Shaping a nanobody for a DksA/TraR zinc finger protein

How does a binder grip a surface where greasy side chains sit among acids, amides and arginines? Covering the greasy ones is favorable, but each polar group that loses its water needs a new partner. Our target, a zinc finger DksA/TraR C4-type domain-containing protein, poses this problem across its helices and an adjoining loop.

Target: MVNHRTIEDRNTTLSVEDFAALRENLHEQRLFRQEQLLHLSAAATTRADALLDQRAAAQTEVRVKLAASARMVLADVEAALARMDQGRYGTCHLCRGPIARERLMIVPQARYCARCQQVREAGR

Starting nanobody: QLQLVESGGGLVQAGGSLRLSCTASGSTYQAGWFRQGPGKEREFVAYISVSGGSTYYADSVKGRFTISRDNAKNTLYLQMNSLKSEDTAVYYCAATGLFYSEELVWGKGTRVTVSS

Predicted structure:
Amino acid sequence: MVNHRTIEDRNTTLSVEDFAALRENLHEQRLFRQEQLLHLSAAATTRADALLDQRAAAQTEVRVKLAASARMVLADVEAALARMDQGRYGTCHLCRGPIARERLMIVPQARYCARCQQVREAGR
Amino acid sequence: QLQLVESGGGLVQAGGSLRLSCTASGSTYQAGWFRQGPGKEREFVAYISVSGGSTYYADSVKGRFTISRDNAKNTLYLQMNSLKSEDTAVYYCAATGLFYSEELVWGKGTRVTVSS
């Protein structure tokens, strides 16, 4: 039931079709990241690396970094699905304004609008 | 720093076809195409998942445009068929990188002009 918020003059409203596509995107991301984590875990347990093997150490660092990334995305994806179920999807967690449709189409798990995301990433 | 470069734009007759490419400087995860017509706001065109298994299109292009990707070449494609004058726009690709980031990176765009 998406009525009332599909106002053509305001180019930011998510349609019923948009919500369905975003939910499917989030489910696919969840499955992909779950699979990625399983494979990264399995690869780590099957290597009998010597401490002197510099190539193995570099591969381990990349694997750890990829796993950390996958865990972060997975957590955000699950939180985004929960927000959809609760009717709270699409609002920036920092400024409480809307997250642009064009951003959500590519980053449906986003918690912040583009402006606030840039501030967070620059804020060191 | 991830960088995106679009190519393949140009002048084409209505009813014709054109294939856009977007080459990334590194691996991308989530990706899509957008466009901005004369005097209009930028609008969504198409999305493709990292595996290529899920796609989603704006209603205005469904059945005419096909998004695809070749992850080995770090390249995103948009096949545009049955072009109409209303498809005239600057086309932008947008993507996120392989490592976690909510930052969406944009290319500089490639111009498509559809003549009647």

Nobody has measured binding here, and every structure and outcome is a computed prediction. Numbering runs sequentially along each chain, without an antibody scheme. Substitutions are always in the binder, and each design is built from and compared with the working design, the best so far.

Binder Tyr100, in the third binding loop, hydrogen-bonds through its backbone to target Ser69. Does Y100L make the binder stickier? No, it is predicted to be about equally sticky, so tyrosine stays. Leucine only grazes target Ser69 and Val73, while binder Phe99 picks up a backbone bond to that serine, perhaps compensating.

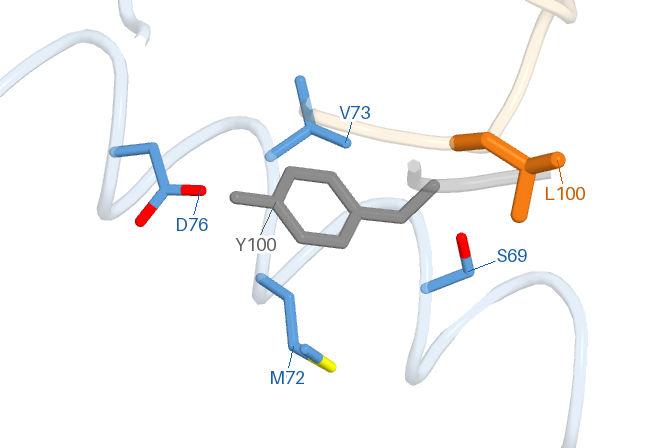
Y100L near target Ser69, Met72, Val73 and Asp76, with the old side chain gray, the new one orange and target residues blue. In every panel, a dashed line is a polar contact in that particular model; the text goes by what most predictions agree on, which may be fewer bonds.

Binder Gln30 rests against target Gln29 and Ile106, hydrogen-bonding to the latter's backbone and to Gln109, while binder Ser49 bonds to target Glu28. Is Q30Y with S49R beneficial, detrimental or neutral? Severely detrimental, the prediction says. No reliable pose emerges. The larger side chains may crowd the interface, but we cannot blame either alone.

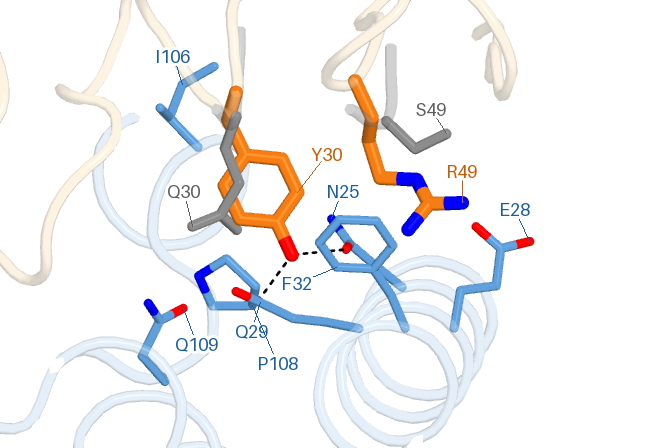
Q30Y and S49R with target Glu28, Gln29, Ile106 and Gln109.

Can we order Q30D, changing only that glutamine beside target Ile106, without worrying about binding? No, predicted binding drops sharply. The binder again cannot be placed with confidence. Aspartate is shorter and cannot donate hydrogen bonds as an amide does, which may be the trouble.

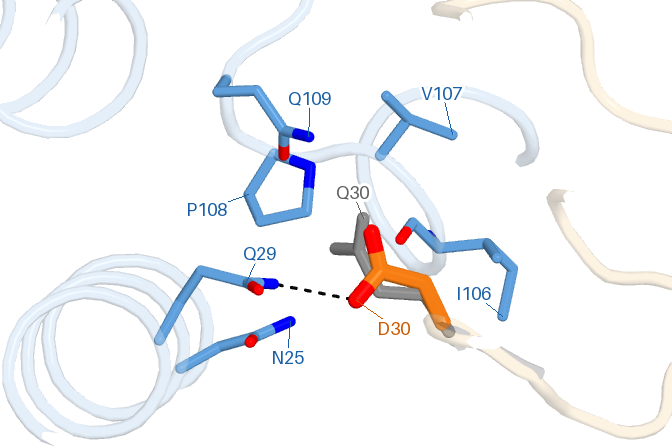
Q30D with target Asn25, Gln29, Ile106 and Gln109.

Binder Tyr29, in the first loop, lies against target Gln29, Phe32 and Arg33. Is the Y29F variant a weaker or stronger partner? Apparently neither, as modelled, and tyrosine stays. Phenylalanine keeps the same neighbors, suggesting that the hydroxyl adds little.

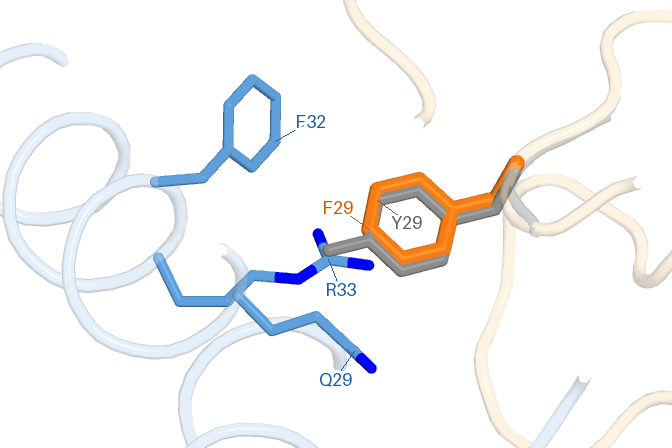
Y29F with target Gln29, Phe32 and Arg33.

Binder Tyr56 covers target Glu17, Asp18, Ala21 and Met105 and hydrogen-bonds to the aspartate. Does Y56D make the binder stickier? No, it is predicted to be far less sticky. The new residue merely brushes target Ala21. Lost ring packing probably hurts, as may bringing an acid toward an acidic patch.

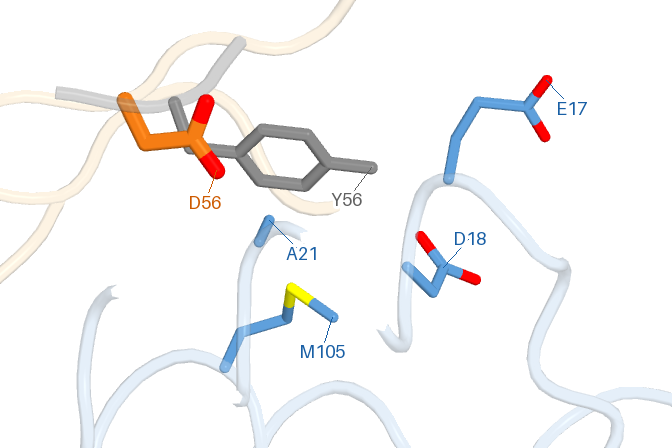
Y56D with target Glu17, Asp18, Ala21 and Met105.

Now Y56V replaces that same ring, while Y100N changes the residue whose backbone bonds to target Ser69. Would you call the pair beneficial, detrimental or neutral? Detrimental, by prediction. Valine reaches only target Ala21, and asparagine finds no lasting partner. The missing ring at 56 is a plausible cause, though this design does not isolate it.

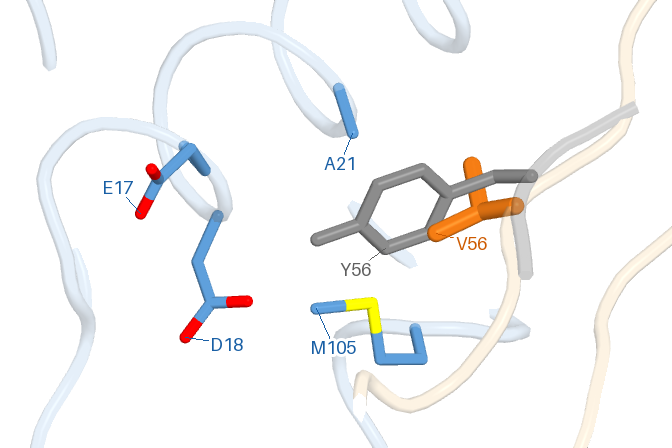
Y56V with target Glu17, Asp18, Ala21 and Met105.

Binder Thr96 grazes target Val107, and binder Glu102 sits near the like charge of target Asp76 while its backbone bonds to target Arg103. Can we safely order T96Q with E102Q? Yes, binding is predicted to improve, and this becomes the working design. Binder Gln96 hydrogen-bonds to target Gln109. Binder Gln102 keeps its backbone bond, meets target Ala110, and bonds to target Asp76 and the backbones of Gln109 and Arg111. New hydrogen bonds and relieved repulsion may both help, but the credit belongs to the pair.

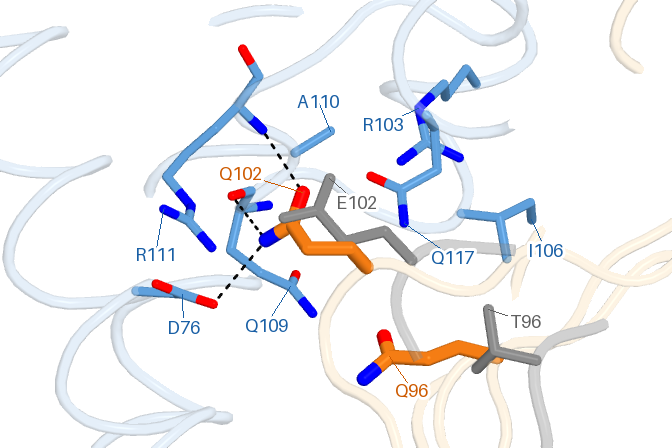
E102Q and T96Q with target Asp76, Arg103, Gln109, Ala110 and Arg111.

Binder Val50 leans on target Phe32. Does V50T give a weaker or stronger partner? Neither, the prediction suggests, so valine stays. Threonine touches the same ring, probably because it has much the same branched shape.

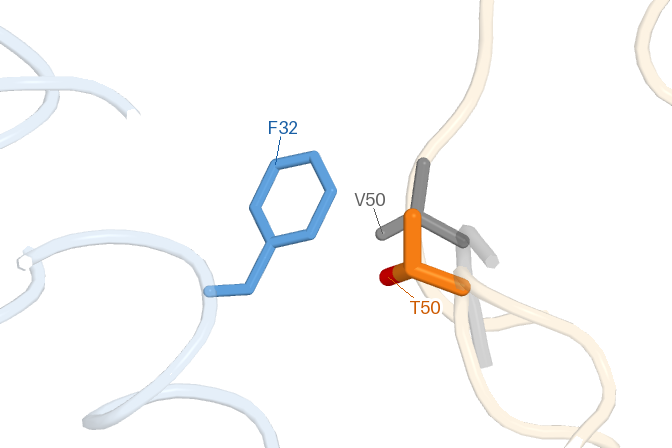
V50T with target Phe32.

In the working design, binder Gln30 bonds to target Asn25 and nestles against target Gln29 and Ile106. Is the binder stickier with Q30H? No, much less sticky in the prediction. Histidine only skims target Asn25 and Ile106, and binder Ser49 loses its bond to target Glu28. A rigid ring seems unable to reproduce the flexible amide's fit.

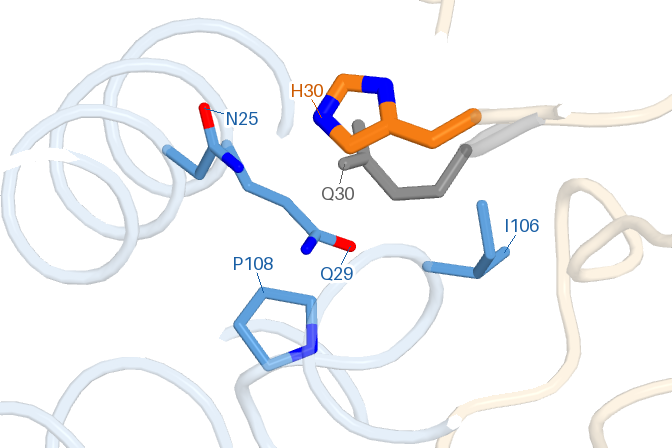
Q30H with target Asn25, Gln29, Ile106 and Pro108.

Binder Leu98 bonds through its backbone to target Ser69. Does L98S help, harm or change nothing? It does great harm to predicted binding. Serine holds no steady contact, and binder Tyr29 comes off target Phe32. Since serine has the same backbone, leucine may serve to position the loop.

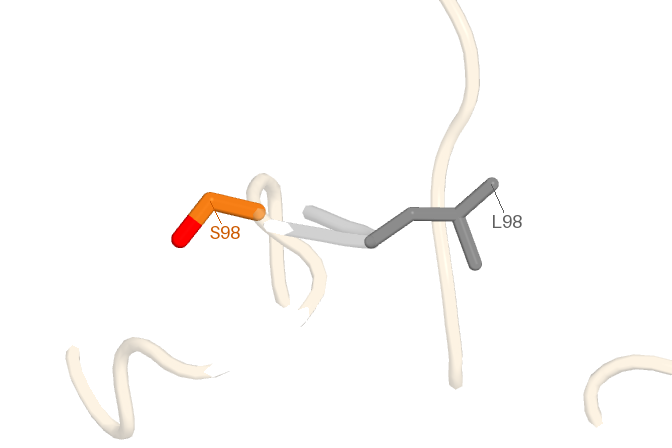
L98S, with the old binder laid onto the new pose.

Binder Ser54, in the second loop, hydrogen-bonds to target Glu28. Can we order S54H without losing binding? Yes, binding is expected to hold steady, though serine stays. Histidine bonds to the backbone of target Ala21 and touches target Glu24, Asn25 and Glu28. These contacts may simply offset the bond given up.

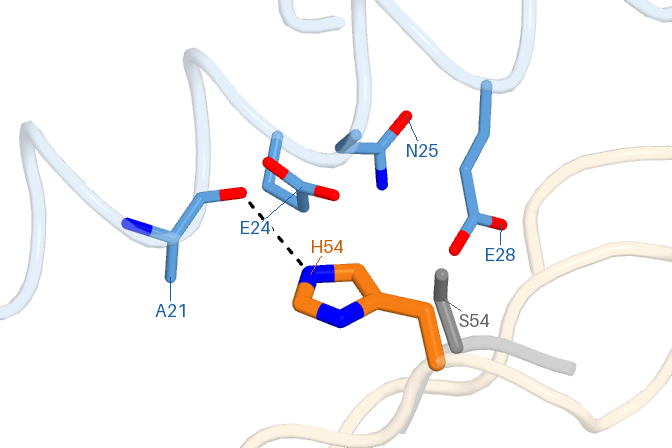
S54H with target Ala21, Glu24, Asn25 and Glu28.

Binder Leu104 sits against target Arg103, Ile106 and Val107. Is the L104V variant a weaker or stronger partner? Stronger, it appears from the prediction, and we carry it forward. Valine keeps target Arg103 and Ile106, while binder Ala94 now reaches that isoleucine and binder Gln30 bonds to the backbone of target Met105. A smaller side chain may let its neighbors settle closer.

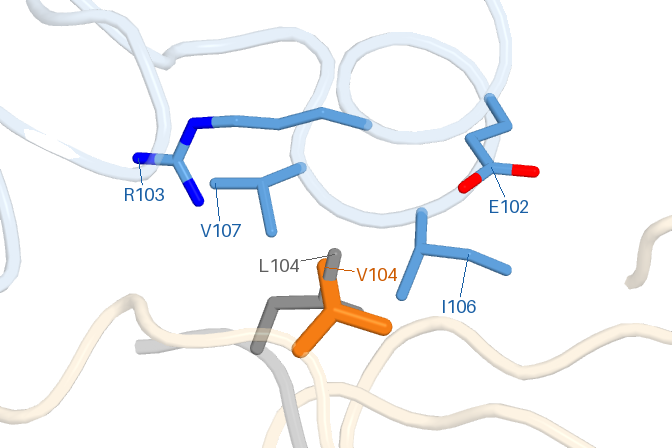
L104V with target Glu102, Arg103, Ile106 and Val107.

Binder Phe99 touches target Leu66, and its backbone bonds to target Ser69. Does F99T make the binder stickier? No, about equally sticky as computed, so phenylalanine stays. Threonine scarcely reaches target Ser69, which suggests the old contacts contribute little.

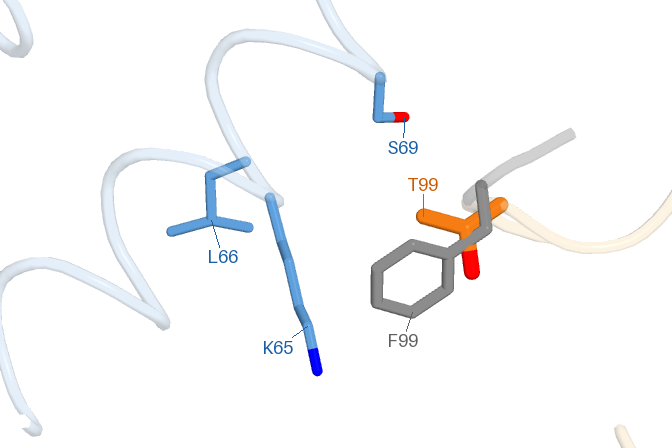
F99T with target Lys65, Leu66 and Ser69.

Binder Ser54 now bonds to target Asn25. Binder Gln102 bonds to target Asp76, Arg103 and Glu121 and touches Val107 and Gln117. Is S54T with Q102D beneficial, detrimental or neutral? Neutral in the prediction, and neither is kept. Threonine bonds to target Glu28, while aspartate retains only target Arg103 and Gln117. The effects may cancel, or an acid at 102 may cost less than we would guess.

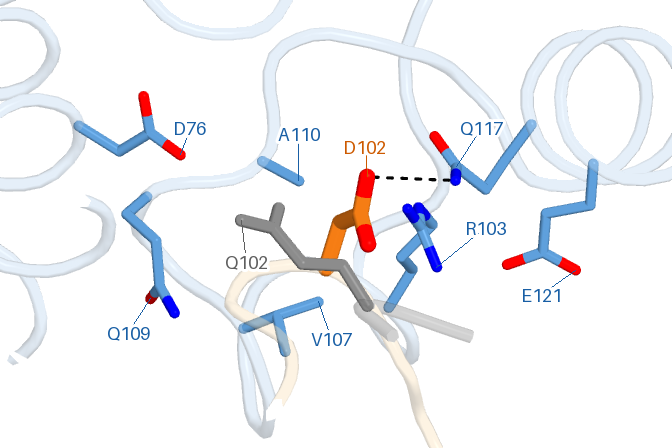
Q102D with target Asp76, Arg103, Gln117 and Glu121.

Binder Tyr100 now lies against target Met72. Can we order Y100E without fear for binding? Yes, predicted binding improves, and this becomes the working design. Glutamate only brushes target Arg33, Val73 and Gln109, while bonds elsewhere come and go. Attraction to the arginine is conceivable, but the contacts do not explain the gain.

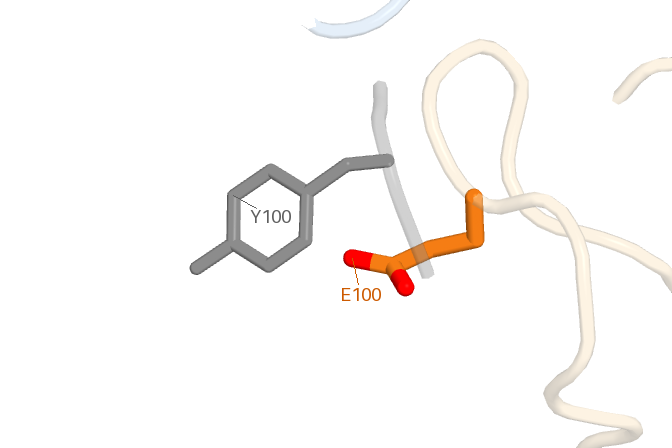
Y100E, with the old binder laid onto the new pose.

Binder Tyr47 covers target Leu22, Asn25 and Met105 and bonds to the backbone of Ala21. Binder Leu98 now touches target Phe32 and bonds to Arg33. Does Y47R with L98I give a weaker or stronger partner? Weaker, as modelled. Arginine keeps only target Asn25, isoleucine's backbone bonds to target Ser69, and binder Ser54 loses its hold. Lost hydrophobic packing at either substituted position could be responsible.

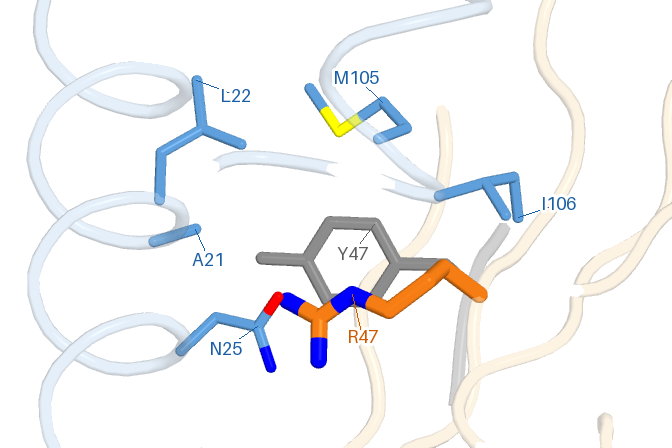
Y47R with target Ala21, Leu22, Asn25 and Met105.

Binder Ser49 bonds to target Glu28, and binder Gln102 to target Asp76, Arg103 and the backbones of Gln109 and Arg111. Do S49H and Q102H make the binder stickier? No, less sticky by prediction. Binder His49 touches target Glu28 without bonding, and binder His102 gains a bond to target Glu121 but loses those to Asp76 and the loop. Either ring may fit its polar partners poorly.

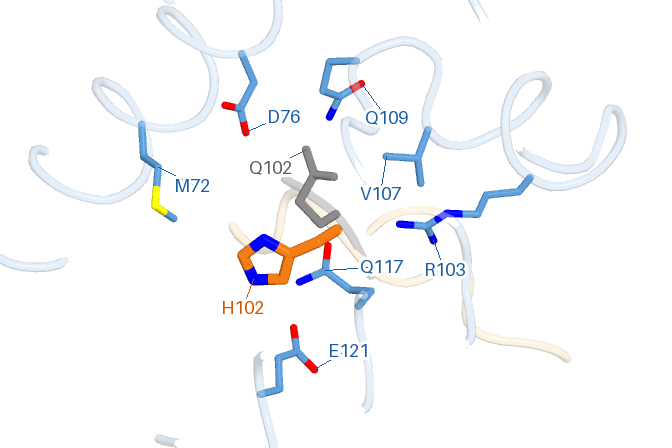
Q102H with target Asp76, Arg103, Gln109, Gln117 and Glu121.

Binder Gln30 bonds to target Asn25 and the Met105 backbone, and both it and binder Ala94 touch target Ile106. Is Q30E with A94W beneficial, detrimental or neutral? The prediction is strongly detrimental, with no trustworthy pose to inspect. A buried charge, an oversized ring or both could be the cause.

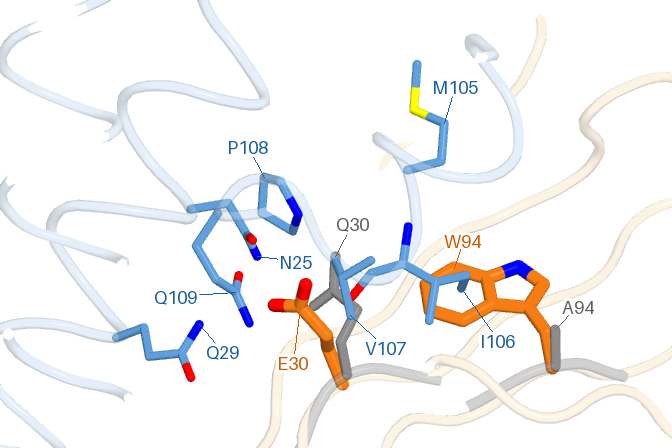
Q30E and A94W laid onto the earlier design's pose, with target Asn25, Met105 and Ile106.

The best design overall carries T96Q, Y100E, E102Q and L104V. It is predicted to be far better than the start, and its interface is modelled with confidence.

Final nanobody: QLQLVESGGGLVQAGGSLRLSCTASGSTYQAGWFRQGPGKEREFVAYISVSGGSTYYADSVKGRFTISRDNAKNTLYLQMNSLKSEDTAVYYCAAQGLFESQEVVWGKGTRVTVSS

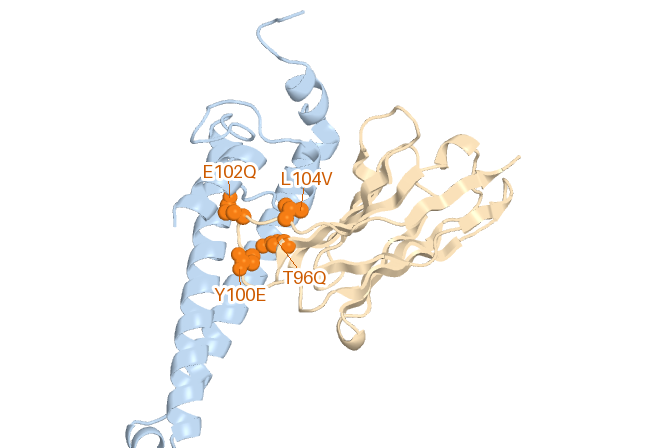
The whole final complex, with the target pale blue, the binder pale orange and side chains that differ from the start as orange spheres.

So what does this target want? The predictions favor glutamine at binder position 30, beside target Asn25 and Ile106, tyrosine at 56, across target Asp18 and Met105, and leucine at 98. They also favor a compact valine at 104 and, for unclear reasons, glutamate at 100. Support for glutamines at 96 and 102, tyrosine at 47, serine at 49 and alanine at 94 comes only from paired substitutions. Binder positions 29, 50, 54 and 99 tolerate the changes tried. The predictions argue against replacing binder Gln30, trading Tyr56 or Leu98 for small polar residues and, less certainly, adding bulk at 49 or 94.